Biochemist: A phenylalanine on a helix of our target, a bacterial Activator of Hsp90 ATPase 1 family protein, meets several aromatic side chains of a 90-residue minibinder.

The target is: MTAVPESRTISVAIARDWREVYSFMEHPLSFAQWASGLGKPLRGAGEEWTFENTDGHPVTVYFTPRNPYGVLDHRVITARGDEIYVPMRVIPNGSGAEVLLTLLRTASMSDAQFAADAQWLERDLAELKRFLEQR

The starting binder is: SERERREKIRELKERAREIFEELLRERGIEPSPKADFEEFFKNGGFKFLKEKGLSFDFYYEFYQAVRELAEEMGLSDKDVYAVYAVLLNQ

Here is the predicted structure of the unmutated complex.
């Protein structure tokens, strides 16, 4: 290994208690509601859940168990069997929360694909913020 | 026993519907019993809340109440997720 691949951390501040934000986001069914690429849930047990993406193909996600540290790391197994690691966390920020997600560029991603994924995640996190801040 | 667990899961599902409907009534919304509860799960929550003018507080209160009830009944998070998976396929 000669170089560390490109990465980009995307974050959003949410004006709501971080424990409430985490309790929403750690729930597998809640996760699919804001993560626009996952589609509808098909089945699940424990930390392993299968979703039907917009193309009608199954995608399996392995979630991190509920924990006191705000960790939301998960692994996505695409229909082709490719594994994508998504490091993610909720942390306290004053009386509110900060949600962080790091996009890790894989060797197969073009510049355009990496930039497009980042834009989709920014959009998803902005929508999540609007929902969670709704009184 | 496994039979006891299945009976508790069935009870949790019915109690979850009751909780959902009560939370709607608290906010001045008369529930359409089967349609609203099923629609909530089928439409991914966010869309249902937006269409009904409901906030995240409704969503949070519902899931927290169901989780607390499951705990009182001796059911695990896995059992709660099984109830939700059944509701998604209705």

How do they fit together?

Structural biologist: That is the target's F24, which forms a hydrophobic patch with F131. The binder covers it with F46 from helix 3 and F56 and Y59 from helix 4, while helix 5 lies along target loops. Every structure and binding outcome here is computed, not measured.

Biochemist: How is binding affected by the binder substitutions D77H and Y81L?

Structural biologist: It isn't, really, in the prediction. On helix 5, D77 forms a salt bridge with the target's R66, whereas histidine just rests against it. The smaller L81 keeps target P28 and trades H27 and W49 for G46. The starting binder remains our working design.

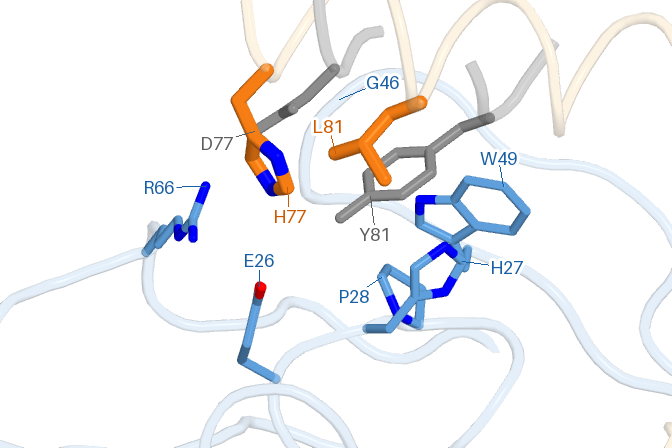
D77H and Y81L, with old side chains gray, new ones orange, and target E26, H27, P28, G46, W49 and R66 blue. Here and below, any dashes link polar atoms that lie close in one sampled model; the text follows the consensus of the predictions, so the two can differ.

Biochemist: I'm worried Y81L with N89Q might wreck binding. Should I be?

Structural biologist: No, they are predicted to enhance it. L81 touches target P28, G46 and W49. Where N89 only grazes target L42, the longer glutamine hydrogen-bonds to its backbone, though binder G44 loses a backbone bond to target Q33. The extra reach may help, but N89Q is never tried alone. This mutant becomes the working design.

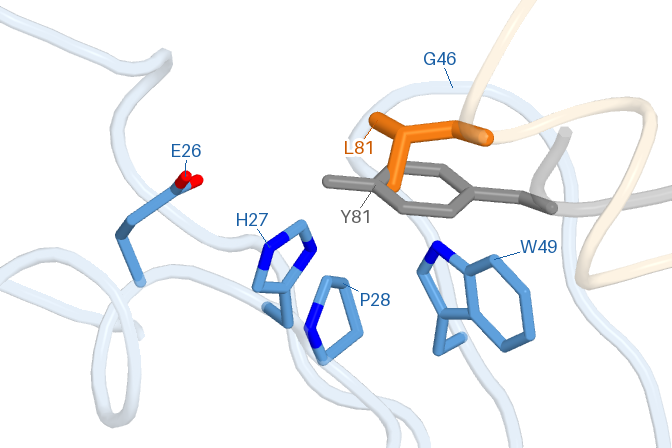
Y81L with target E26, H27, P28, G46 and W49.

Biochemist: Could S55H and Y59N give the binder a tighter hold?

Structural biologist: No, a far looser predicted hold. The binder's loop residue S55 lies against target Q134 and R135, while Y59 covers target F24 and hydrogen-bonds to S30. The mutant cannot be placed reliably, so its contacts are unknown. Losing the ring over F24 is a plausible cause.

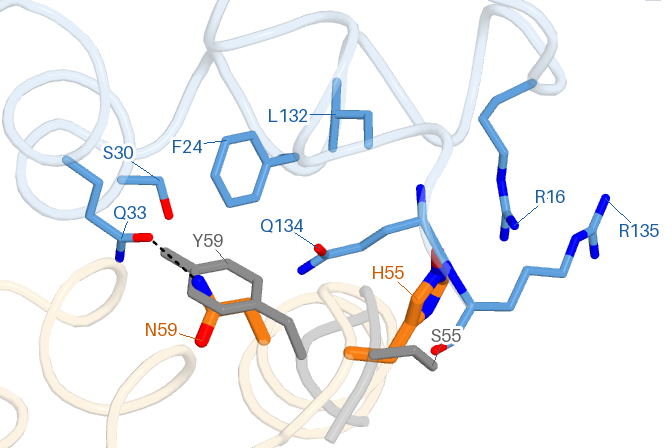
S55H and Y59N with target F24, S30, Q134 and R135.

Biochemist: How do F46M and Y59W affect binding?

Structural biologist: Positively, by prediction, and both carry forward. Flexible M46 keeps target F24, Q33 and F131 but lets go of W34. W59 gives up the hydrogen bond to target S30 and spans S23, F24 and H27, while binder F56 gains target E20. The broader ring may cover this surface better, though either substitution could be responsible.

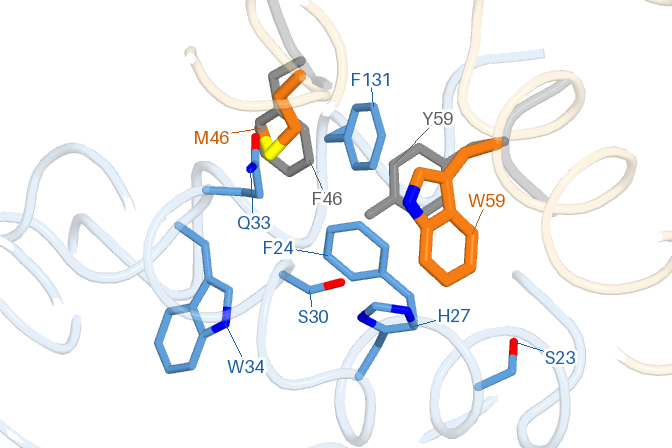
F46M and Y59W with target S23, F24, H27, S30, Q33, W34 and F131.

Biochemist: Should I worry about Y60F with D77Y?

Structural biologist: Yes, binding is predicted to worsen. F60 touches target E20 just as tyrosine does. Y77 exchanges the salt bridge to target R66 for packing against R66 and E26, plus a hydrogen bond to E26, and binder L81 loses target W49. The new contacts may not repay those losses.

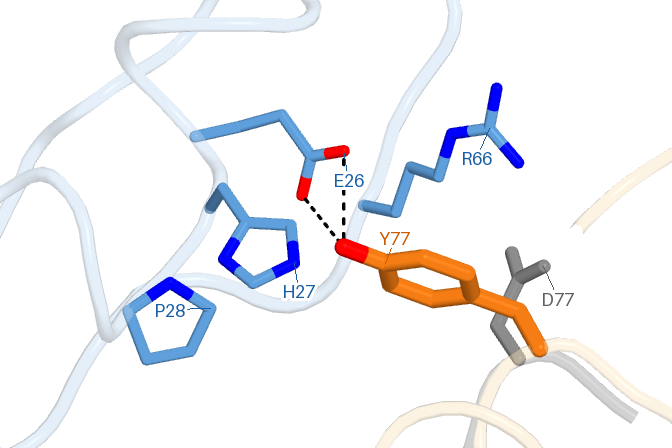
D77Y with target E26, H27, P28 and R66.

Biochemist: Could F62L and D77H tighten the hold?

Structural biologist: Yes, the modelled hold is tighter, and both join the working design. Position 62 has no lasting target contact either way. H77 gives up the salt bridge but stays against target R66 and this time hydrogen-bonds to E26. Binder Y63 leaves target H27 and bonds to R66, binder L88 gains target R43, and binder L81 loses target G46 and W49. With so much shifting, no single contact earns the credit.

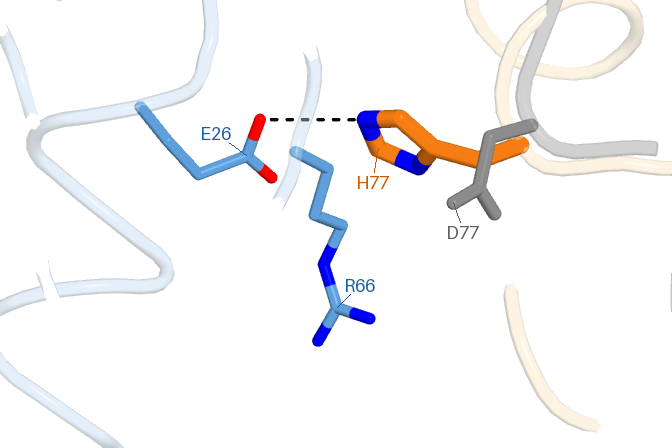
D77H with target E26 and R66.

Biochemist: What do M46Y and L88F do to binding?

Structural biologist: They weaken it greatly in the prediction. Y46 adds target W34, but it and binder G45 lose their backbone bonds to target Q33, while binder N43 gains one. F88 keeps target P41 and picks up L29, abandoning L42, R43 and W49. The rigid rings may fit less well than the side chains they replace.

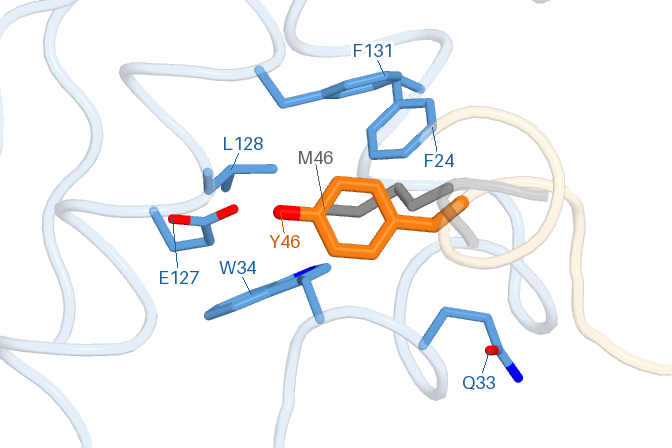
M46Y with target F24, Q33, W34 and F131.

Biochemist: I'm worried D57E and H77K might spoil binding. Should I be?

Structural biologist: Yes, predicted binding is far worse. E57 preserves the salt bridges to target R16 and R135. K77, however, loses the bond to target E26 and sets a positive charge beside R66, which also loses its bond from binder Y63. Repulsion is the likelier explanation, although it isn't isolated.

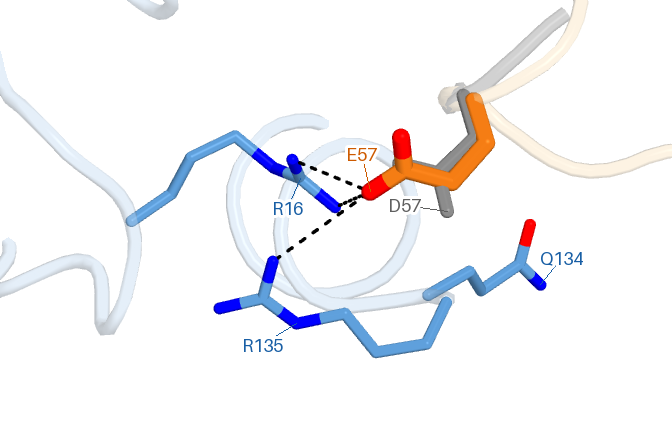
D57E with target R16, Q134 and R135.

Biochemist: Might M46Y with W59L grip more tightly?

Structural biologist: No, the computed grip is much looser. Y46 gains a hydrogen bond to target E127 but leaves F24. L59 touches target F24 and F131 without reaching S23 or H27 as tryptophan does. Thinner coverage around F24 may be the cost.

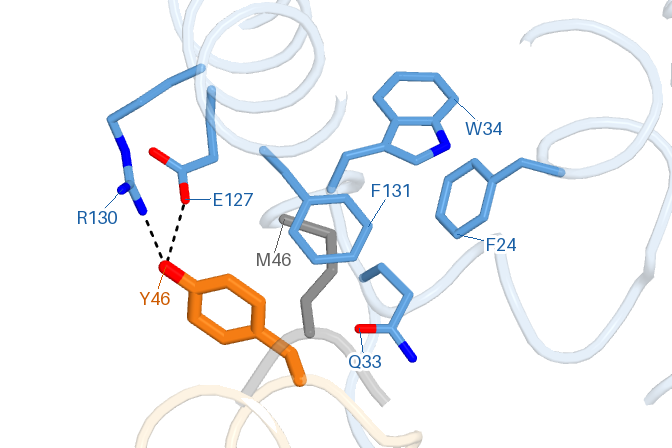
M46Y with target F24, Q33, E127 and F131.

Biochemist: How is binding affected by R3E and A35Q?

Structural biologist: Hardly at all, as modelled. These positions on binder helices 1 and 2 make no persistent target contact before or after, which may be why even a charge reversal is tolerated. Neither is kept.

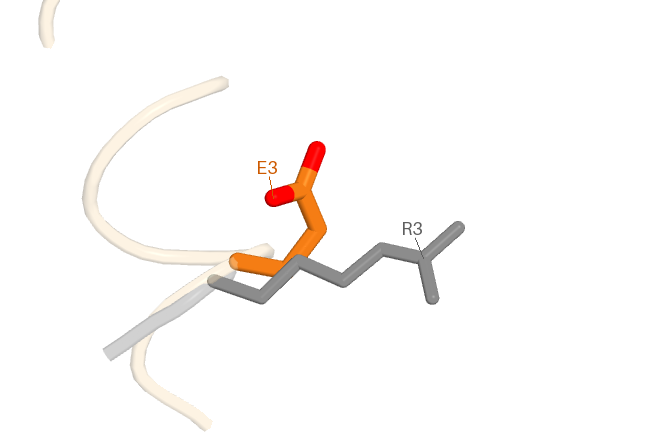
R3E, with no target residue near enough to draw.

Biochemist: Are W59A and E71A cause for concern?

Structural biologist: Yes, binding is predicted to worsen sharply. Alanine's methyl group at 59 maintains none of the contacts with target S23, F24 and H27. Position 71, also on helix 4, is off the interface in both forms, so I suspect the missing tryptophan.

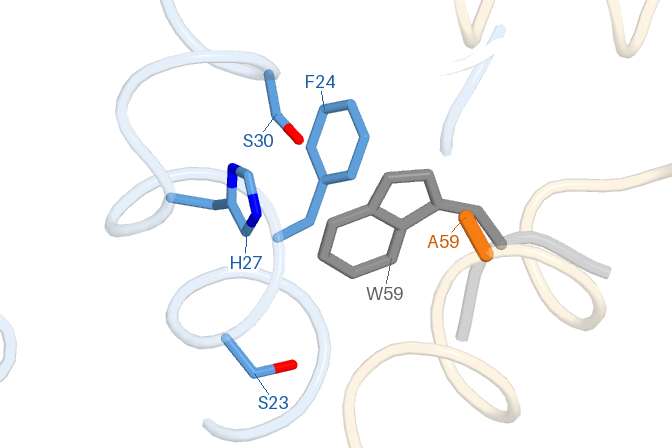
W59A with target S23, F24, H27 and S30.

Biochemist: Could K13R and F41L strengthen the hold?

Structural biologist: No, the expected hold is looser. Neither side chain at 13, on helix 1, engages the target. F41 on helix 2 rests against target L29, which leucine only brushes, suggesting that reach matters. The backbone bonding to target Q33 also moves from binder G45 to N43 and K47.

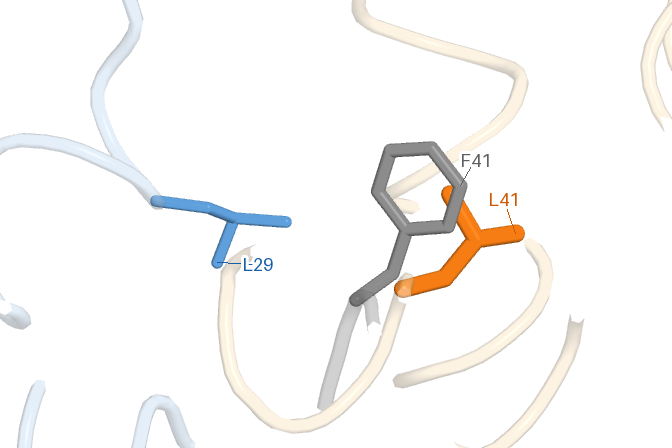
F41L with target L29.

Biochemist: How does binding respond to M46V and F56E?

Structural biologist: Very negatively, the prediction says, and no dependable pose emerges. In the working design, M46 and F56 share target F24 and F131, and F56 also meets target R16, E20 and L132. Valine shortens one side chain, while glutamate brings charge to a largely oily patch near an acid. Either could undo the fit.

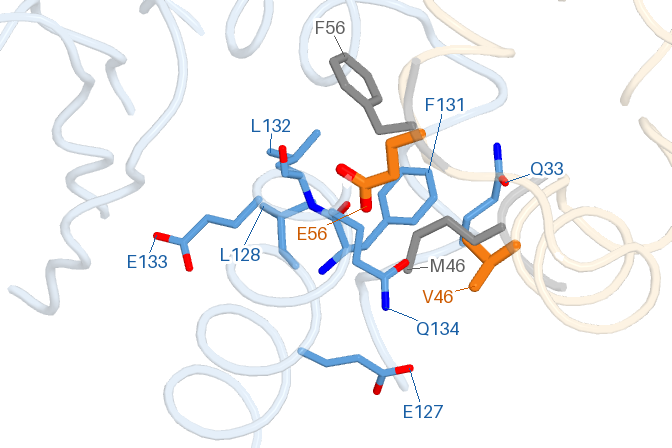
M46V and F56E laid onto the earlier design's pose, with target Q33, E127, F131 and L132.

Biochemist: Should I fear for binding with S32K and F41L?

Structural biologist: Yes, it is predicted to weaken. Binder loop position 32 has no stable target contact either way, and L41 again scarcely reaches target L29. Binder G45 again loses its bond to target Q33. A second setback with a different noncontacting partner points toward F41L.

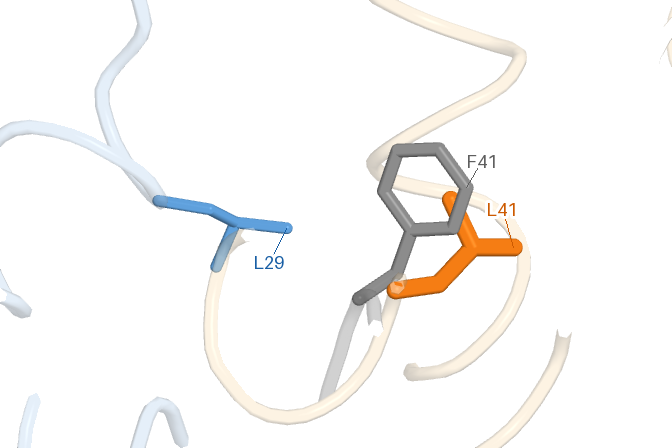
F41L beside target L29.

Biochemist: Could W59N and R67Y give a firmer hold?

Structural biologist: No, a far looser one is predicted. Y67 on helix 4 removes a positive charge near target R66 but makes little contact there. N59 retains only target F24, and binder M46 loses both that residue and its backbone bond to target Q33. Any electrostatic relief seems outweighed.

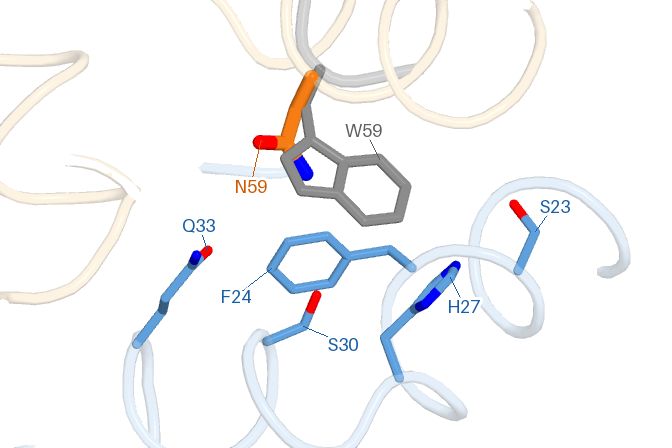
W59N with target S23, F24, H27, S30 and Q33.

Biochemist: How do F41I and L88H affect binding?

Structural biologist: Negatively, as computed. I41 only skims target L29, which binder Y84 also loses. H88 hydrogen-bonds to the backbone of target G44 but gives up leucine's packing with P41, L42, R43 and W49. The polar bond probably cannot replace that much contact.

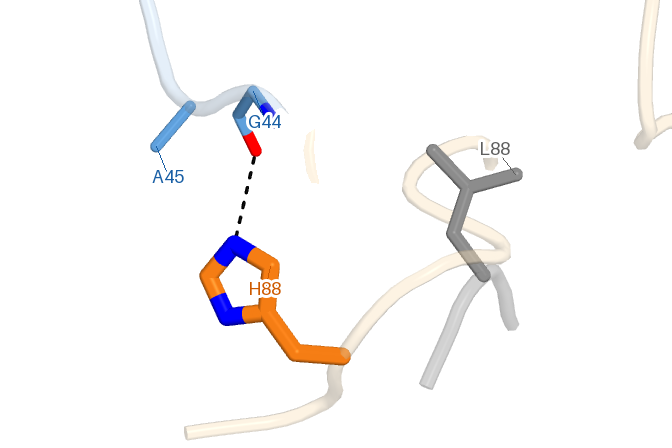
L88H, with the old binder laid onto the new pose, beside target G44 and A45.

Biochemist: I'm worried about D57Q with W59I. Should I be?

Structural biologist: Yes, binding is predicted to be far weaker. Neutral Q57 forfeits the salt bridges to target R16 and R135, and I59 keeps target F24 but loses S23 and H27. Charge pairing and packing go together here, so I can't divide the blame.

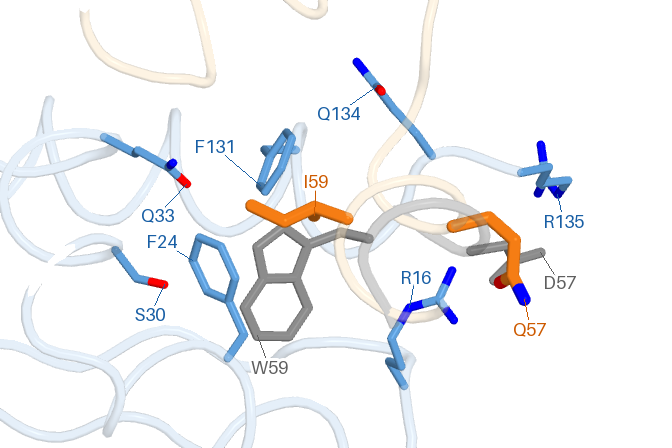
D57Q and W59I with target R16, F24, S30 and R135.

Biochemist: Which design comes out best overall?

Structural biologist: The one carrying F46M, Y59W, F62L, D77H, Y81L and N89Q. It is predicted to bind far better than the start, with a confidently modelled interface.

Its sequence is: SERERREKIRELKERAREIFEELLRERGIEPSPKADFEEFFKNGGMKFLKEKGLSFDFWYELYQAVRELAEEMGLSHKDVLAVYAVLLQQ

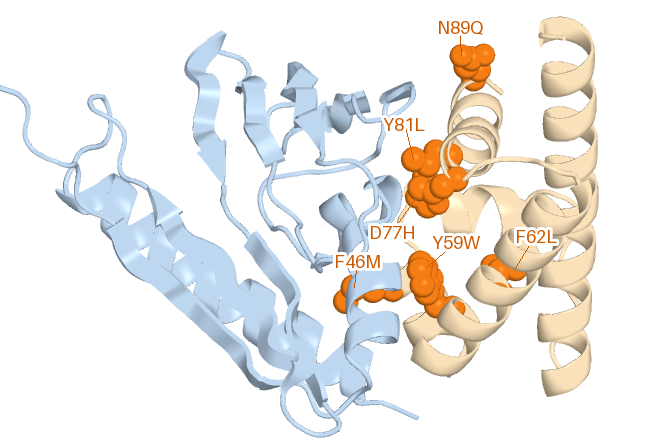
The final complex, with the target pale blue, the binder pale orange and side chains that differ from the start as orange spheres.

Biochemist: So what does this target want from a binder?

Structural biologist: The predictions favor broad hydrophobic coverage of target F24 and F131 by the binder's M46, L49, F56 and W59, with backbone hydrogen bonds from helix 3 to target Q33. Position 59 seems to need a large aromatic, since every mutant without one fares far worse. Along the target's loops, they favor phenylalanine at binder position 41, reaching target L29, and leucine at 88, against target P41, L42, R43 and W49. The binder's L81 and Y84 cover target H27 to L29.

Among polar contacts, they favor an acid at binder position 57, facing target R16 and R135, and histidine at 77, beside target E26 and R66, though its benefit may depend on context. They argue against lysine or tyrosine at 77, charge at 56, tyrosine or valine at 46, shorter side chains at 41 and rings at 88. Because the substitutions come in pairs, each of these preferences remains an inference.